# Fitting a minibinder to the loops of a ferredoxin

The surface this binder covers is made of loops, which offer histidine and tryptophan rings, positively charged side chains and exposed backbone. It belongs to the ferredoxin subunit of a non-heme iron oxygenase from Chloroflexota. Every structure and binding outcome here is a computational prediction, and none has been measured.

The target: MKANEFRPAQLKPGQVTRLHVDGEPVAVYNVDGVFFATHDHCTHARGPLSEGRLDGKKIICPWHDSCFDVTDGSVLCGPARKPVKTYQVTVAGEIARVE

The starting binder, 79 residues long: SKRERVYRRLREILLKYGLSEQDARDYVEGFEYFVEEDGEEGAKEYVEFLIEFVEPDLSEEDRERFRRELEELRKELYQ

Folding the sequences together gives this model.
């Protein structure tokens, strides 16, 4: 299975995992059965979002509690001020791909 | 230790170039994290992040000096 792929059945609602897209770490989120993806690094100090807490569509960075909307990468709370990059998730059978 | 000395010096550099005490602490902690997780490549990438983050607020003269000081610090860590 490629570095930018995951098995949707293995990522339950409310869970976050990390994979790689072109060598970049990317966090993948299951929000009520819909998959979203952002760069893993918080735009404040590069804290790992995949190690944070997912509350609905809000991901809270574990370092300084910046938070982002995982559906579009927008900042919901600081100290971060810039959005995180988003990626597309395509599900095909038992495998999903992030690009 | 060498790491402790480098981290303390990174803090001093960040303060010198106008970051607050809180921001300097946050970024040193981030640097420490990526040194531990990814070694020399992690340090290199974090230095690039710091340059990109801080540089827009600096004069042209200070940008070159800031870049040089951070690169020298990174190289010292892995000598």
């Amino acid at each position: 299975m490629k570095a930018n792929e995951f098995r949707p059945a293995q990522l339950k609602p409310g869970q976050v995992t990390r994979l790689h897209v072109d060598g970049e770490p990317v966090a993948v989120y299951n929000v009520d059965g819909v998959f979203f993806a952002t760069h893993d690094h918080c735009t404040h100090a590069r804290g790992p979002l995949s190690e944070g807490r997912l509350d609905g569509k809000k991901i809270i960075c574990p370092w300084h509690d910046s938070c982002f909307d995982v559906t579009d990468g927008s900042v919901l709370c600081g100290p971060a001020r810039k959005p995180v990059k988003t990626y597309q998730v395509t599900v095909a059978g038992e495998i999903a791909r992030v690009e | 230790s060498k790491r402790e000395r480098v981290y303390r010096r990174l803090r001093e550099i960040l303060l010198k170039y106008g970051l607050s005490e809180q921001d300097a602490r946050d970024y040193v902690e981030g640097f420490e994290y990526f040194v531990e997780e990814d070694g020399e490549e992690g340090a290199k990438e974090y230095v690039e992040f710091l340059i990109e983050f801080v540089e827009p607020d600096l004069s042209e003269e200070d940008r070159e000096r800031f870049r040089r000081e951070l690169e020298e610090l990174r190289k010292e860590l892995y000598q």

The binder's helix 2 lays D26, Y27, Y33 and F34 against the target's H41, H44, A45, R46, W63 and H64. Helix 3 adds Y46 and F49, over the target's A45 and R46. Each design changes the best binder so far, the working design, and is compared with it.

## The aromatic face over A45 and R46

Is E29K+Y46R bad news for binding? Yes, the prediction is worse. The binder's E29, on helix 2, has no steady contact, but its Y46 hydrogen-bonds to the target's A45 backbone and rests on R46. Arginine there may be repelled by the target's arginine, though the variant has no reliable pose to check.

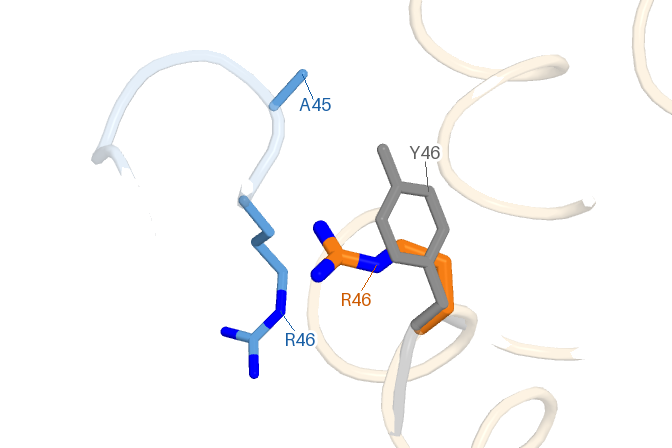
Y46R overlaid on the earlier pose by the target's A45 and R46, with the old side chain gray, the new one orange and target residues blue. The close-ups each come from a single predicted structure, whose polar contacts are dashed; some don't hold up in repeat predictions, and the text doesn't count them.

Would D23E+F49V tighten or loosen the grip? Loosen it, in the model. The binder's D23, on helix 2, only grazes the target's H44, while F49 covers A45 and R46. The smaller valine may leave that patch bare, but no convincing complex emerges.

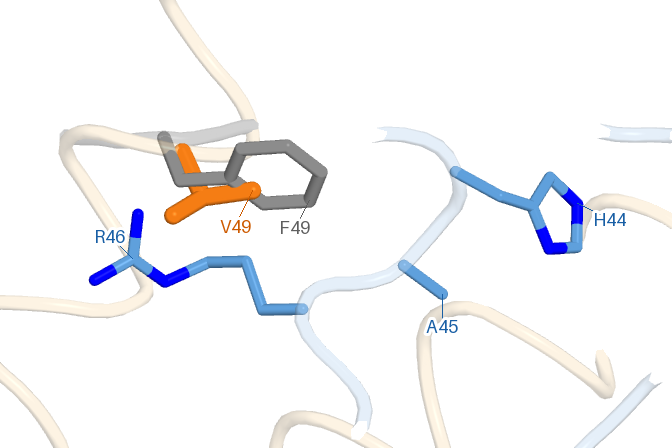
F49V overlaid on the earlier pose by the target's H44, A45 and R46.

Does D23E+Y33R+Y46H gain or lose affinity? It is predicted to lose. The binder gives up the tyrosines that lie against the target's W63 and R46, and its placement becomes uncertain. Lost aromatic packing is plausible, though no single change can be blamed.

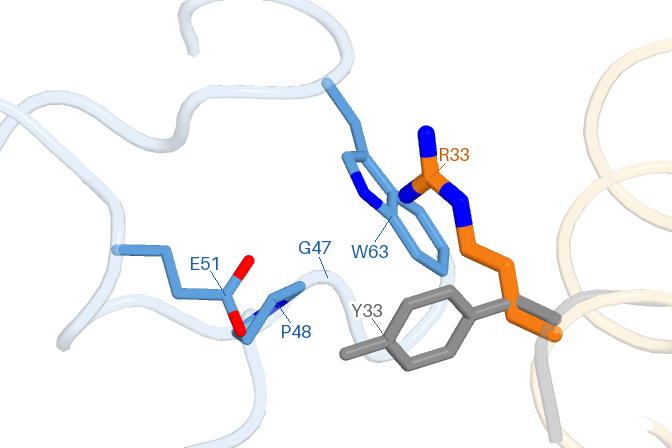
Y33R overlaid on the earlier pose by the target's G47, P48, E51 and W63.

With F49H alone, would the binder hold on more firmly? No, less firmly, by prediction. Histidine is smaller and more polar than the phenylalanine covering the target's A45 and R46, and it may pack less well in this setting. Without a dependable pose, that is a guess.

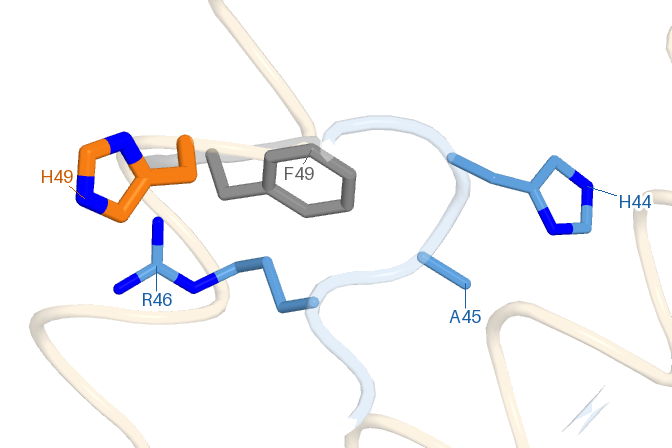
F49H overlaid on the earlier pose by the target's H44, A45 and R46.

Is Y27Q+F34W+Y46F bad news? No, predicted binding is far better, and this becomes the working design. The binder's Q27 keeps tyrosine's hydrogen bond to the target's H44 backbone and its contact with A45, without packing on H44. W34 still meets H41 and adds a hydrogen bond to the R46 backbone, which phenylalanine's ring cannot make. The binder's F46 loses the bond to A45 but lies against both A45 and R46. The gain belongs to the changes together.

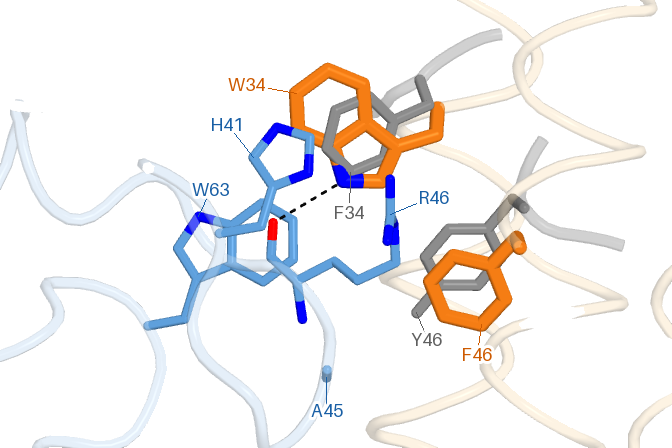
F34W and Y46F with the target's H41, A45, R46 and W63.

## Around H44, W63 and H64

Does D26H tighten or loosen the hold? The model loosens it greatly and finds no trustworthy pose. The binder's D26 nestles against the target's H44 and H64 and hydrogen-bonds to H64. A compact carboxylate probably suits these histidines better than another bulky ring does.

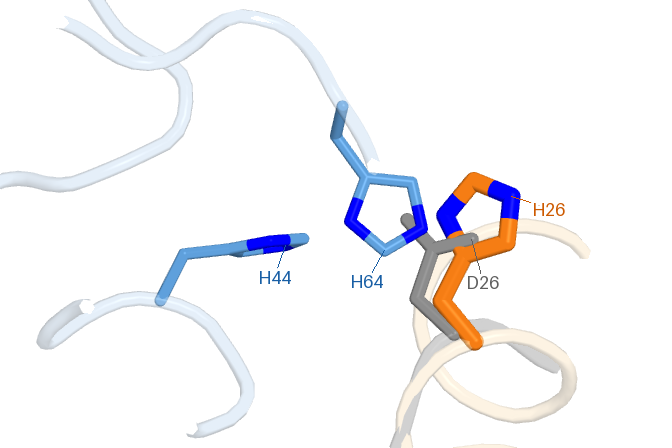
D26H overlaid on the earlier pose by the target's H44 and H64.

Is affinity gained or lost with D23E+F46W? Lost, according to the calculation. The binder's E23 makes no lasting contact, and W46 only brushes the target's R46, where phenylalanine covered both it and A45. The larger ring seems a poor fit.

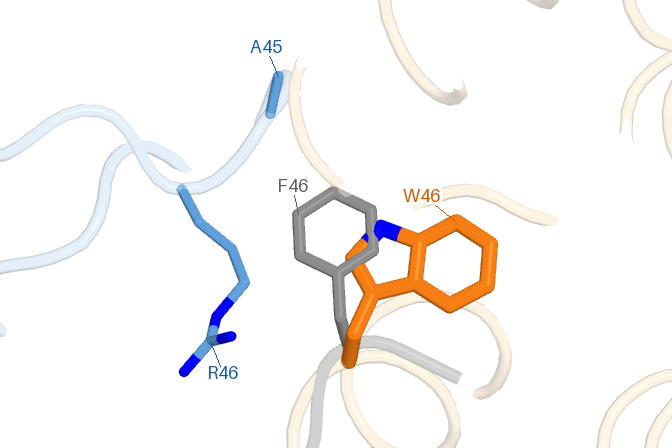
F46W with the target's A45 and R46.

Would Y33S give a firmer hold? No, the predicted hold is far weaker. The binder's Y33 leans on the target's W63, and serine is probably too short to replace that ring-to-ring contact. The variant cannot be placed with confidence.

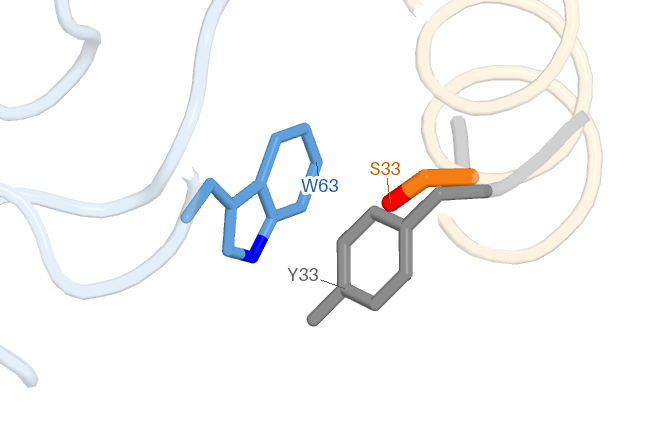
Y33S overlaid on the earlier pose by the target's W63.

## From H44 across to R81 and K82

Is F49H bad news for the present working design? No, it improves predicted binding and is carried forward. The binder's F49 spreads over the target's T43 through R46. H49 keeps the R46 contact and hydrogen-bonds to the H44 backbone, while the backbone of F53, also on helix 3, gains a bond to the target's R81. The same change hurt the starting binder, so its value apparently depends on the surrounding Q27, W34 and F46.

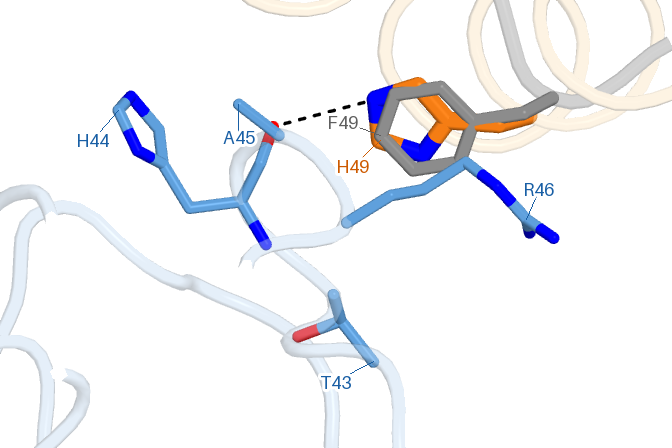
F49H with the target's T43, H44, A45 and R46.

Would D23E+E36K tighten or loosen the grip? Tighten it, the model says, and both changes join the working design. Neither new helix 2 residue touches the target steadily, and D23's faint contact with the target's H44 goes. The binder's F53 now settles against R81, but the contacts do not explain how these changes help.

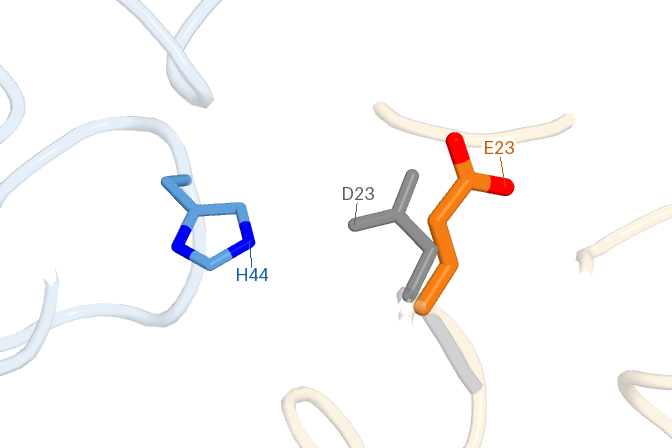
D23E with the target's H44.

Does H49S+F53E gain or lose affinity? The computed affinity falls. The binder's S49 still touches the target's R46 but loses the bond to the H44 backbone. E53 keeps the backbone bond to R81 and adds a salt bridge to it, while giving up phenylalanine's packing on H44 and R81. The charge pair apparently cannot cover these losses.

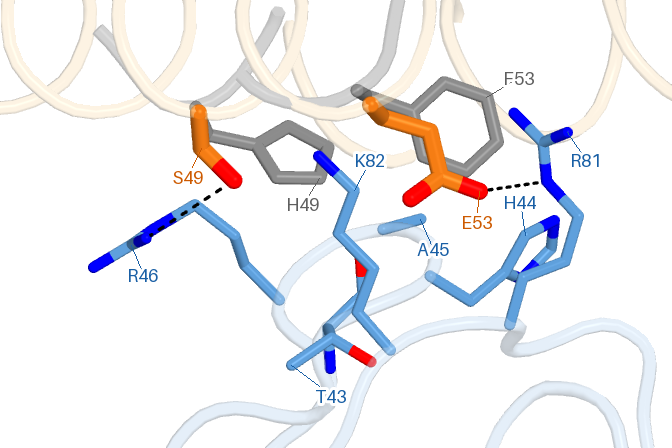
H49S and F53E with the target's T43, H44, A45, R46, R81 and K82.

With Q27Y+H49Y+F53D, is the hold any firmer? No, it is modelled as much weaker. The binder's Y27 barely reaches the target's H44, losing glutamine's backbone bond. D53 trades the H44 and R81 contacts for a salt bridge to K82. Y49 bonds to the T43 and H44 backbone and D26 gains a bond to H44, but the binder's W34, F46 and E52 lose contacts with W63, A45 and K82, respectively. The new polar links seem to come at the expense of the overall fit.

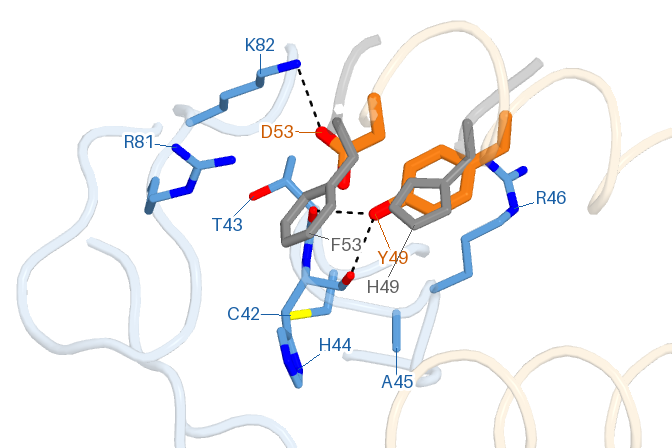
H49Y and F53D with the target's C42 through R46, R81 and K82.

Is H49Y by itself bad news? Yes, predicted binding weakens. Tyrosine packs against the target's A45 and R46 and bonds to the backbone of A45 instead of H44. The binder's E23 picks up a bond to H44, but Q27 loses its own, and F53 leaves H44 and R81. The longer side chain may be displacing its neighbors.

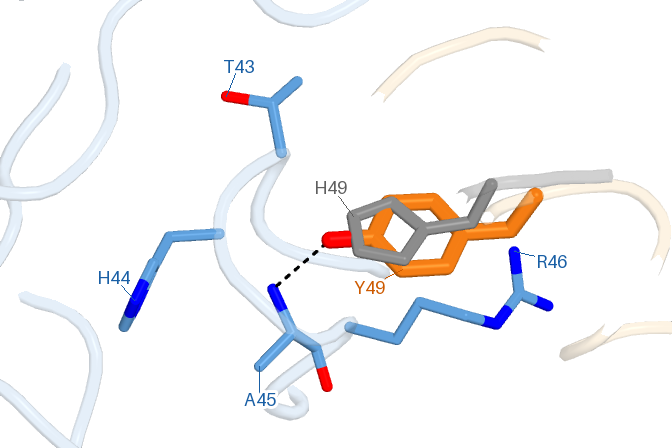
H49Y with the target's T43, H44, A45 and R46.

Do D26P+E52K+D57E tighten or loosen the interface? They loosen it sharply in the prediction. The binder's P26 touches the target's H44 but abandons H64, and proline may also strain helix 2. On helix 3, K52 keeps the backbone bond to the target's K82, while E57 loses aspartate's salt bridge to R81. Q27 also slips off A45. The result fits the earlier sensitivity at position 26 without isolating it.

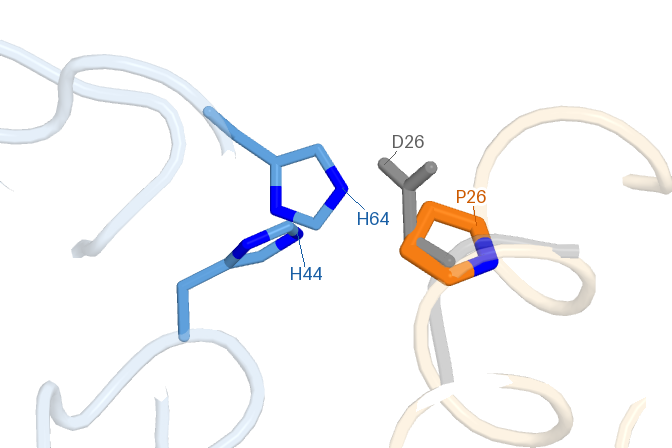
D26P with the target's H44 and H64.

## Along the H44 to R46 backbone

Does F46Y gain or lose affinity? Neither: the prediction is about level, and the working design keeps phenylalanine. The binder's Y46 packs on the same target residues, A45 and R46, and bonds to the A45 backbone, while Q27 loses contact with A45. The ring seems to matter more than the hydroxyl.

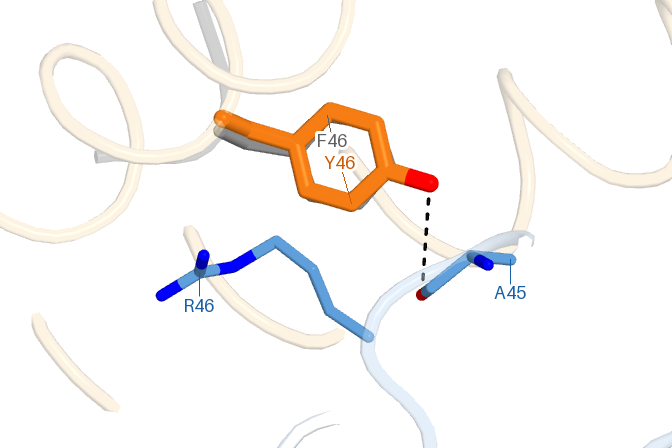
F46Y with the target's A45 and R46.

Would the binder hold more firmly with Q27M+G30S? No, far less firmly, as computed. M27 lies against the target's H44 and A45 but cannot make glutamine's hydrogen bond. On helix 2, S30 presses on W63, where glycine only skimmed it and A45. The binder's H49 gains contact with T43, yet D26, W34 and F53 lose their bonds to H64, R46 and R81. Added bulk at position 30 could be prying the surfaces apart, though methionine may share the blame.

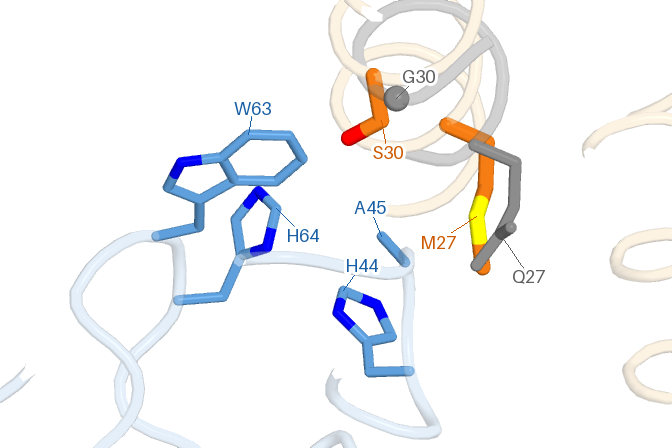
Q27M and G30S with the target's H44, A45, W63 and H64.

Is Q27F+H49Y+D57E bad news? Yes, predicted binding is far worse, with no reliable pose. The changes replace the binder's Q27 and H49, both bonded to the target's H44 backbone, and D57, which pairs with R81. Disrupting these polar links together is a likely cause.

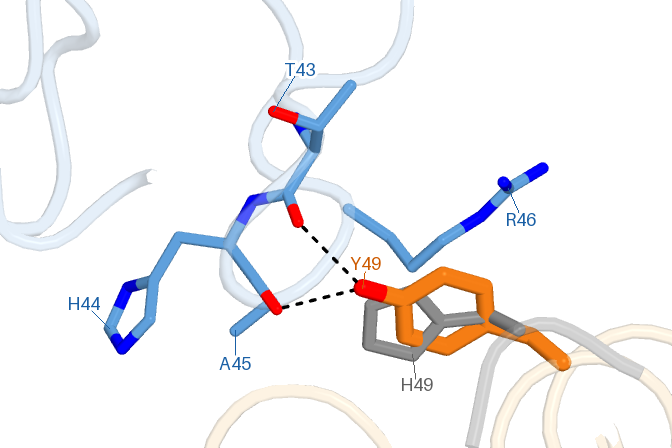
H49Y overlaid on the earlier pose by the target's T43, H44, A45 and R46.

## What this surface asks for

The best design carries D23E+Y27Q+F34W+E36K+Y46F+F49H. It is predicted to bind far better than the start, with a confidently modelled interface.

Its sequence: SKRERVYRRLREILLKYGLSEQEARDQVEGFEYWVKEDGEEGAKEFVEHLIEFVEPDLSEEDRERFRRELEELRKELYQ

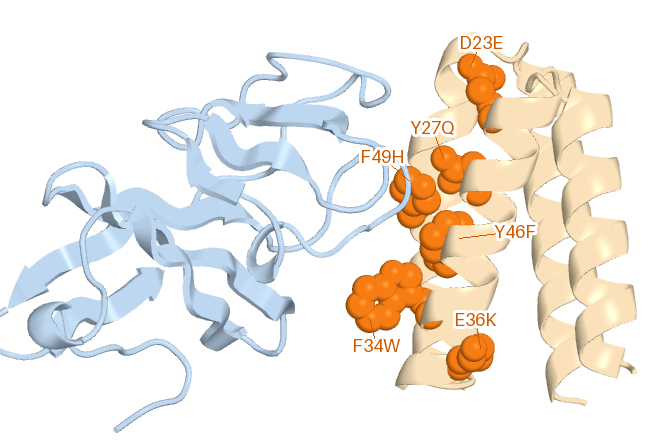
The final complex, with the target pale blue, the binder pale orange and side chains that differ from the start as orange spheres.

The predictions favor hydrogen bonds to the target's exposed loop backbone, surrounded by aromatic packing. The binder's Q27 and H49 bond to the H44 backbone, though histidine helps only in the remodelled interface. W34 bonds to the R46 backbone and packs against H41, R46 and W63. Binder position 26 favors aspartate for the target's H44 and H64, position 33 an aromatic ring for W63, and position 46 phenylalanine or tyrosine over A45 and R46. F53 rests on H44 and R81, while the binder's acidic E45 and D57 pair with the target's R46 and R81.

The models argue against histidine at binder position 26, serine at 33 and tyrosine at 49. With less certainty, since these changes came in groups, they also disfavor proline at 26, hydrophobic replacements for Q27, added bulk at 30, arginine or tryptophan at 46, and trading the ring at 53 for a salt bridge.